# Reshaping a minibinder for a Nocardia DUF6301 protein

The starting design is a helical minibinder of 84 residues that lies across the strands and loops of its target, a DUF6301 family protein from Nocardia.

Target sequence: MSEWRSLTGPEIVDLATRLESLAWSWQMDDVSDLAAHFGWTVLRAKADWVMLDVGFGMASGSILGRDGRADTIELAVTDNTDGEARSGVLLRDTFAEMTAALRGALGEPTTLIPGEQPEVRWVGDDATLRLTCLSSAVHLSLVTNARIALDDESAALNEQDWA

Starting binder: SEKKFSKEELLEMGRALLIVLKEKKDKKLYKELKKALKEKDFKKIEKIAKKFLKKFDDEDFDPSVLRNPEVRAIFFRFFYKYFN

In silico complex, binder last:
């Protein structure tokens, strides 16, 4: 019976603006300093991934990398839902509200991806800010453009016949 | 009492594991898990899920499965719950 929480409009704008302008090393060795700067708690750290609490529960955030280089910062910006049918409407409504707030603060998105997991992107020089409505939460992420390209290619290839 | 995985959580984990098993081309376990999900055989789903969660903390774990954010969100929640 807990209240379902999400970042407010001002809170998502503040977080997104800080991520969009983020100047950091993109080194996995520097994740603890990054987490301290944002007030995130490191729960587990491995060579290629770090699990964070970012304020939406244990394991609500992550930083991914490869060969010592980070490429993905991903943060839940809502509580997870409890799987009720009405939760999908709540998530999509929250995603729409957050998208509107971010559009006002950041300008028109570069890309809108419709579907069951709708996503909005603001592409920068080296990294893309991304808001995604997942099945159980809304996530805000900052992902290198090289990683975005790899992930998009992998998603396209996964639709090949595997039977 | 210790928190247990709800039926809804086990279904979430099972669906995430299907994605992983398809990526790894493990057709036998994929079909077995898909059947367990359809039949809502929660004991079998849980057994498979716990086996993969134990591998998740292993130094030999292949983190490529974490590149799917839906899978990662679910695995991270389950990992925290299983080890705490």
């Amino acid at each position: 019976m807990s209240e379902w929480r999400s970042l407010t409009g001002p809170e998502i704008v503040d977080l997104a603006t800080r991520l969009e302008s983020l100047a950091w090393s993109w080194q996995m060795d520097d994740v603890s300093d990054l987490a301290a700067h944002f007030g995130w708690t490191v729960l587990r750290a491995k060579a290629d991934w770090v699990m964070l609490d970012v304020g939406f529960g244990m394991a609500s955030g992550s930083i991914l990398g490869r060969d010592g280089r980070a490429d993905t910062i991903e943060l839940a910006v809502t509580d997870n839902t409890d799987g009720e049918a009405r939760s999908g409407v709540l998530l999509r409504d929250t995603f729409a509200e957050m998208t509107a707030a971010l559009r006002g603060a950041l300008g028109e998105p570069t890309t809108l991806i419709p579907g069951e997991q709708p996503e909005v992107r603001w592409v920068g020089d080296d990294a893309t800010l991304r808001l995604t409505c997942l099945s159980s939460a809304v996530h805000l992420s900052l992902v290198t453009n090289a990683r975005i390209a790899l992930d998009d290619e992998s998603a396209a290839l996964n639709e090949q016949d595997w039977a | 009492s210790e928190k247990k995985f709800s039926k809804e959580e086990l279904l979430e984990m099972g669906r995430a594991l299907l994605i992983v098993l398809k990526e790894k081309k493990d057709k036998k376990l994929y079909k077995e898990l898909k059947k367990a999900l359809k039949e809502k055989d929660f004991k079998k789903i849980e057994k498979i899920a716990k086996k993969f969660l134990k591998k998740f903390d292993d130094e030999d774990f292949d983190p490529s499965v974490l590149r799917n954010p839906e899978v990662r969100a679910i695995f991270f929640r389950f990992f925290y719950k299983y080890f705490n």

Binder helices 4 and 5 supply most of the interface. They set nonpolar side chains against target W49, M51 and M58, and arginines against target D71 and E74. Helix 3 reaches target R44 and K46, while helices 1 and 2 meet target W162.

All structures and binding outcomes here are computed, not measured in a laboratory. Each mutant is built on the current lead, the best design so far, and compared with it.

## F78A

Binder F78, in helix 5, has no lasting contact with the target. Predicted affinity after F78A stands above that of the starting design, and this mutant becomes the current lead. Alanine makes no steady contact either, and binder F56 leaves target W49, so the contacts do not explain the gain.

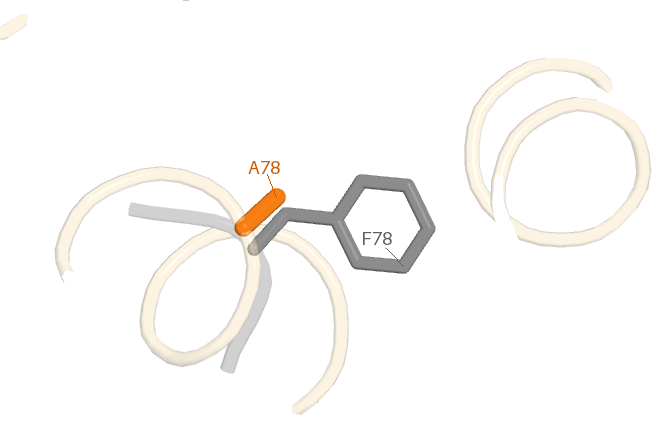
F78A, with the old side chain in gray and the new in orange; target residues, blue in close-ups, are too distant to appear. Only one of the repeated predictions is pictured each time, with dashes for its possible hydrogen bonds; the description keeps to bonds found in a majority of the models.

## F61L and R77I

Binder F61 is a loop residue with no steady target partner, while R77 in helix 5 rests against target N80 and hydrogen-bonds to it. According to the prediction, the pair makes the binder worse at holding the target, and it is dropped. L61 finds no partner, and I77 lies against target M58. Losing arginine's polar tip may be the cost, though the two changes cannot be separated.

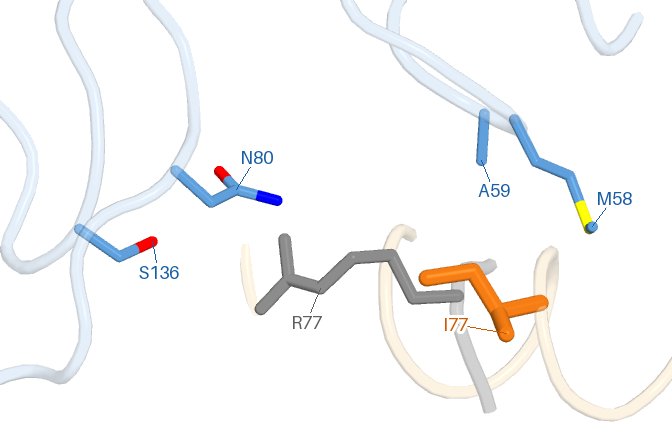
R77I beside target M58, A59, N80 and S136.

## L66I

Binder L66, in helix 4, leans on target W49. L66I pushes modelled binding downward, so leucine stays. Isoleucine loses the tryptophan contact, and neighboring binder R67 lets go of target L64, G65 and D71. Branching close to the backbone probably fits this spot less well than leucine's shape does.

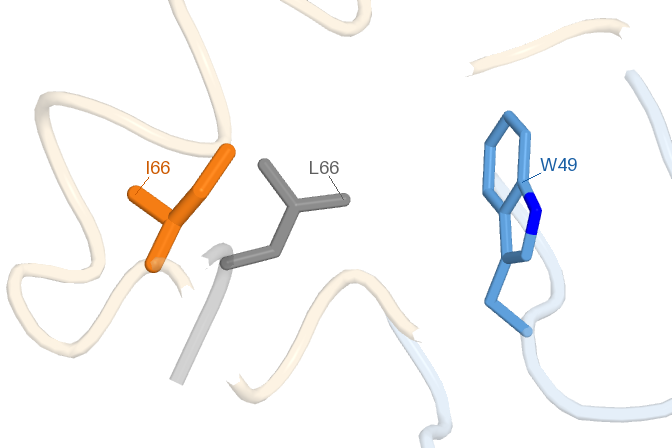
L66I beside target W49.

## L66W

Here the leucine touching target W49 becomes a much larger aromatic residue. Against the current lead, the L66W mutant loses on predicted affinity and is set aside. W66 has no stable target contact, and binder R67 loses its hydrogen bond to the backbone of target G65. Together with L66I, this suggests that shape matters here beyond simple hydrophobicity.

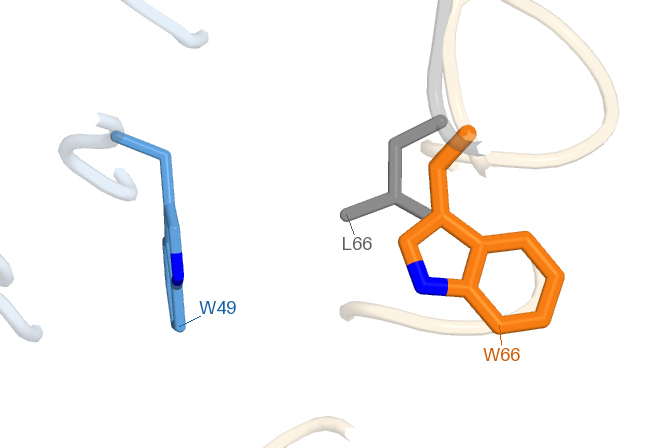
L66W with target W49.

## K25A and K27R

Binder K25, in a loop, forms a salt bridge with target D161, and K27 in helix 2 lies against target W162. For this pair, the computed call is that binding is down, so both lysines remain. R27 keeps the tryptophan contact, but A25 only grazes W162, and binder R77 loses its hydrogen bond to target N80. The missing salt bridge is a plausible cause, although neither change is tested alone.

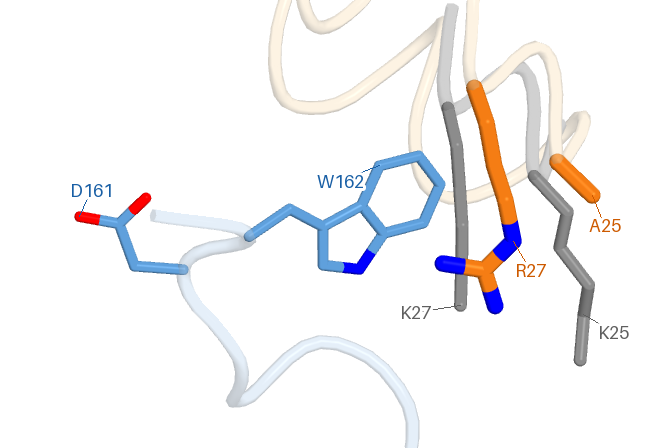
K27R and K25A near target D161 and W162.

## E70L and R77Y

In helix 5, binder E70 hydrogen-bonds to target Q117 and to both the side chain and backbone of S135, while R77 bonds to target N80. The thing to know about this pair is that it weakens the predicted interaction, and it is not kept. L70 merely brushes the glutamate's partners, and Y77 settles on target M58. Giving up hydrogen bonds at either position could account for the decline.

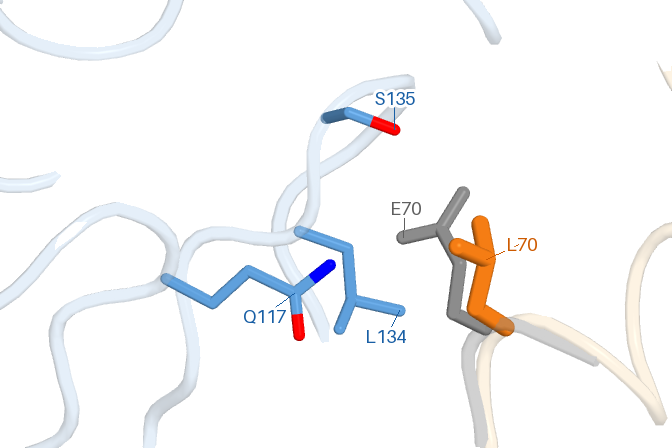
E70L among target Q117, L134 and S135.

## R72A and A78Q

Binder R72, in helix 5, hydrogen-bonds to target S62, touches L64 and pairs with the charge of E74. Binder A78 has no regular partner. Expected affinity after these changes stands below that of the current lead, which is retained. Neither new residue engages the target. Stripping away the arginine's contacts seems a likely cause, but position 78 has already mattered without any steady contact.

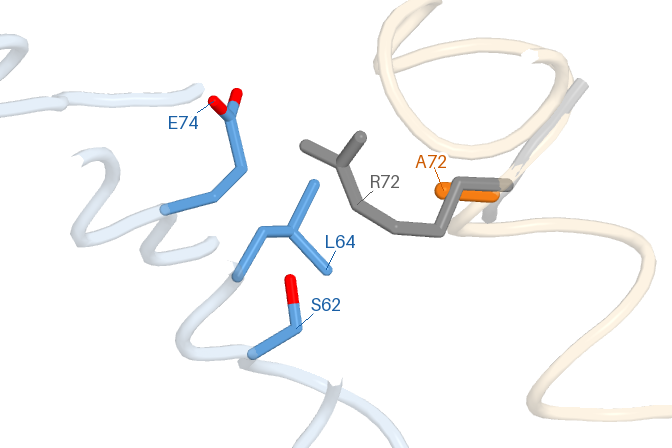
R72A facing target S62, L64 and E74.

## R77D

This change reverses the charge of binder R77, the partner of target N80. According to the prediction, R77D makes the binder far worse at holding the target, and it is discarded. Aspartate loses N80 and only skims target A59, while binder F76 slips off target S62. All three mutants lacking R77 fare worse, which suggests that its reach or positive charge is useful.

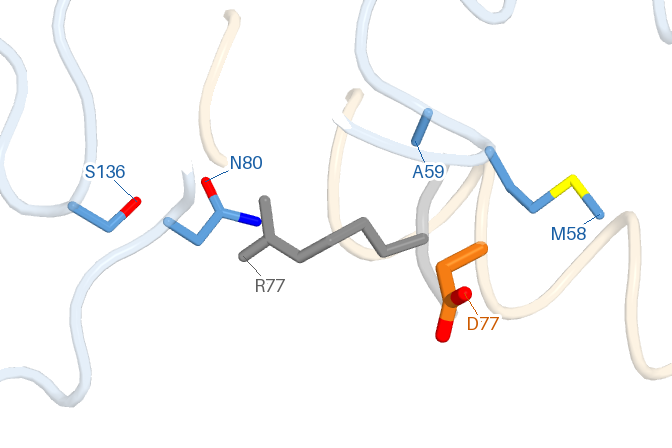
R77D near target M58, A59, N80 and S136.

## E70K

Binder E70, which bonds to target Q117 and S135, takes the opposite charge. Basically, E70K pushes predicted binding downward, so glutamate stays. Lysine touches target Q117 without those hydrogen bonds, and the bond from binder R77 to target N80 also goes. Neither a lysine nor a leucine side chain can accept hydrogen bonds, which is probably what these target loops require.

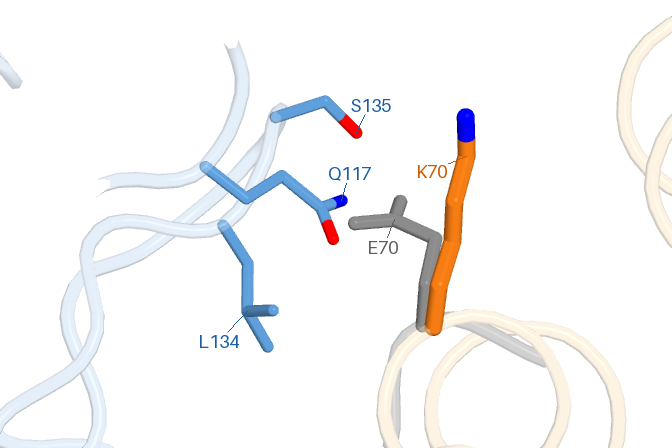
E70K beside target Q117, L134 and S135.

## P63V and A73Y

Binder P63, in helix 4, makes only glancing contact with target D48 and W49, as A73 in helix 5 does with target H139. Against the current lead, this mutant wins on computed affinity, and both changes carry forward.

V63 now sits against target D48 and W49. Y73 covers target A59 and N80 and hydrogen-bonds to N80, while binder R77 loses its own bond there. Filling loosely occupied space probably helps, though the credit cannot be divided.

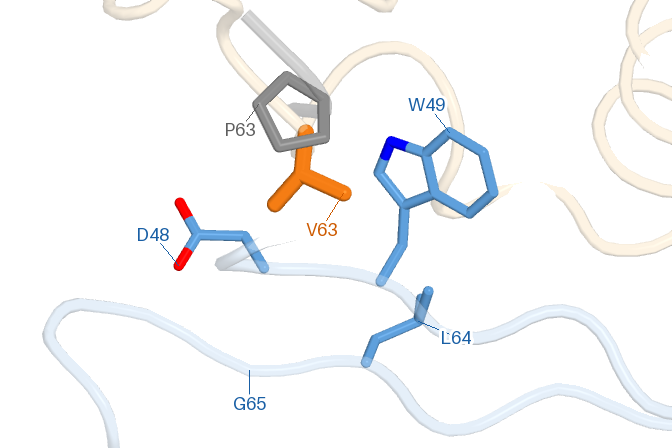
P63V with target D48, W49, L64 and G65.

## F75I

Binder F75 belongs to helix 5 but has no persistent target contact. The predicted call for F75I is that binding is flat, and the current lead keeps phenylalanine. Isoleucine likewise stays out of the interface, so the position may simply tolerate another hydrophobic side chain.

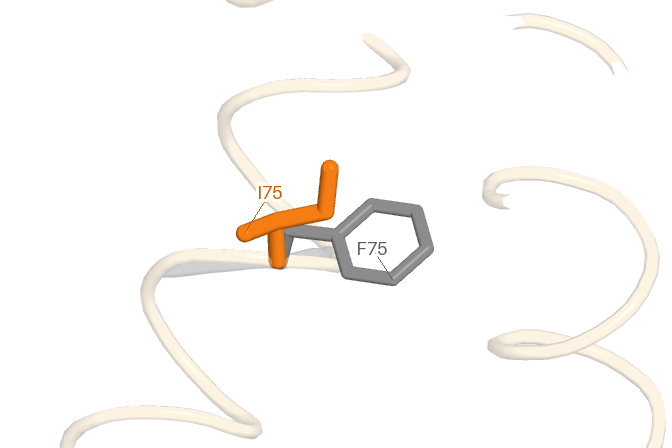
F75I, with no target residue near enough to draw.

## K22M and R67N

Binder K22, in helix 1, rests on target W162. R67 in helix 4 forms salt bridges with target D71 and D151, hydrogen-bonds to T72, and lies against L64 and the similarly charged R147. This pair weakens the modelled interaction with the target and is left behind.

M22 preserves the tryptophan contact, but N67 exchanges the arginine's whole network for a hydrogen bond to target S154. A short, neutral residue at 67 is the likelier cause, although K22M may contribute.

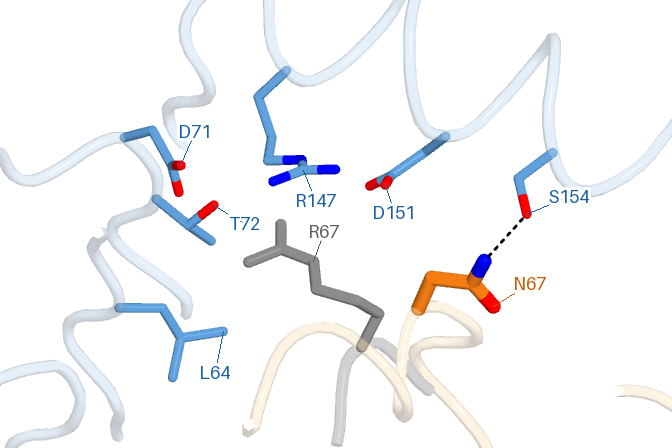
R67N among target L64, D71, T72, R147, D151 and S154.

## S64D

Binder S64, in helix 4, only just reaches target R66. Predicted affinity after S64D stands above that of the current lead, and the change is adopted. Aspartate forms salt bridges with target R66 and R147. Nearby, binder V63 gains contact with target L64, while binder R67 loses its bond to target T72. The gain most likely comes from offering a negative charge to two positive side chains.

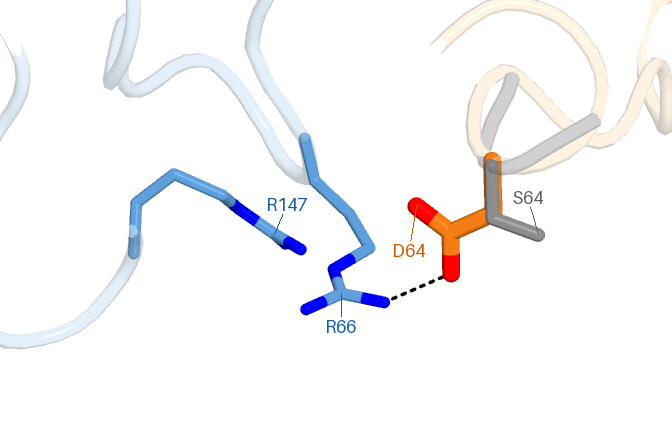
S64D with target R66 and R147.

## F56M and F79Y

In the current lead, binder F56 in helix 3 touches target W49, and F79 in helix 5 lies against target R44 and W49. According to the prediction, these changes make the binder better at holding the target, and both are kept.

Y79 retains the ring's contacts and adds a hydrogen bond to target R44. Backbone hydrogen bonds also join binder M56 to target W49 and binder D57 to target K46. These added bonds may explain the improvement, which belongs to the pair.

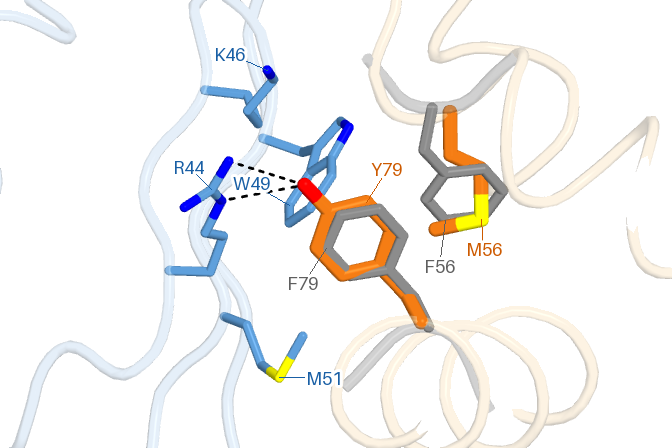
F79Y and F56M around target R44, K46, W49 and M51.

## E23V and Y73F

Binder E23, in helix 1, grazes target N158. Binder Y73 lies on target A59 and N80, by now without its hydrogen bond. Basically, the pair moves expected binding in neither direction, so the current lead stands. Both replacements keep those contacts, although binder Y79 loses its bond to target R44. The ring at 73 may therefore matter more than its hydroxyl.

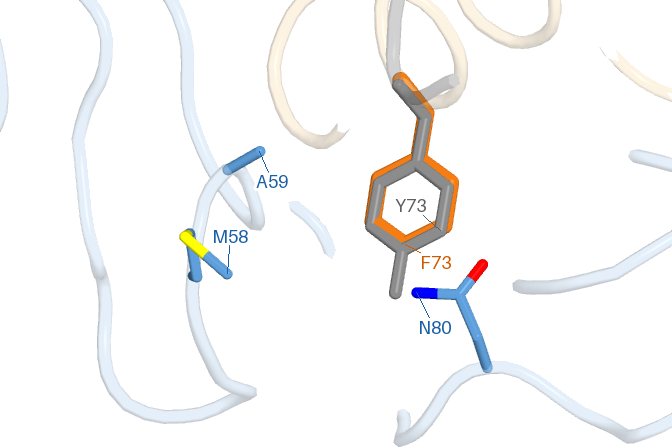
Y73F beside target M58, A59 and N80.

## D26S and R72D

Binder D26, in a loop, lightly touches target W162, while R72 contacts target S62 and L64 and forms a salt bridge with E74. Against the current lead, this mutant ties on predicted affinity and is not adopted. S26 has no steady partner, and D72 keeps only a hydrogen bond to target S62.

A tie is surprising for a charge reversal near a glutamate. The S62 bond, which alanine lacks, may matter more than the salt bridge, or a new bridge from binder K22 to target E159 may compensate.

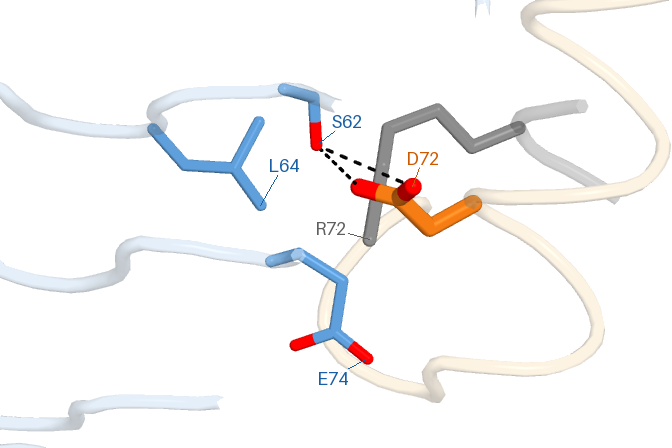
R72D facing target S62, L64 and E74.

## The resulting design

The best design carries F56M, P63V, S64D, A73Y, F78A and F79Y. It is predicted to bind far better than the starting design, and its interface is modelled with confidence.

Final binder: SEKKFSKEELLEMGRALLIVLKEKKDKKLYKELKKALKEKDFKKIEKIAKKFLKKMDDEDFDVDVLRNPEVRYIFFRAYYKYFN

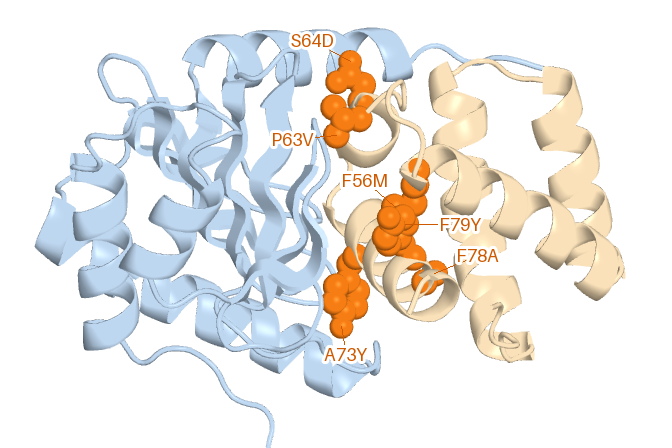
The final complex, with the target in pale blue, the binder in pale orange and the changed side chains as orange spheres.

## What this target wants from a binder

The predictions favor nonpolar cover over target W49, M51, M58 and A59, supplied by binder V63, F76, Y80 and aromatic rings at 73 and 79. Tyrosine at 79, favored together with M56, also bonds to target R44. Either tyrosine or phenylalanine appears acceptable at 73.

Around that patch, they favor matched polar groups: binder D64 for target R66 and R147, binder D57 for target R44 and K46, a long positive side chain at 67 for target D71, and a hydrogen-bond acceptor at 70 for target Q117 and S135. Position 72 seems to need a side chain that can bond to target S62. Binder K22, K27 and Y30 hold target W162.

The predictions argue against isoleucine or tryptophan at 66, lysine at 70 and, most strongly, aspartate at 77. Paired changes also cast doubt on removing K25 or R67. Binder L66, R77 and A78 have no steady target contact in the final design, yet changes at each position shift predicted binding along the way, so a residue without contacts is not necessarily free to vary.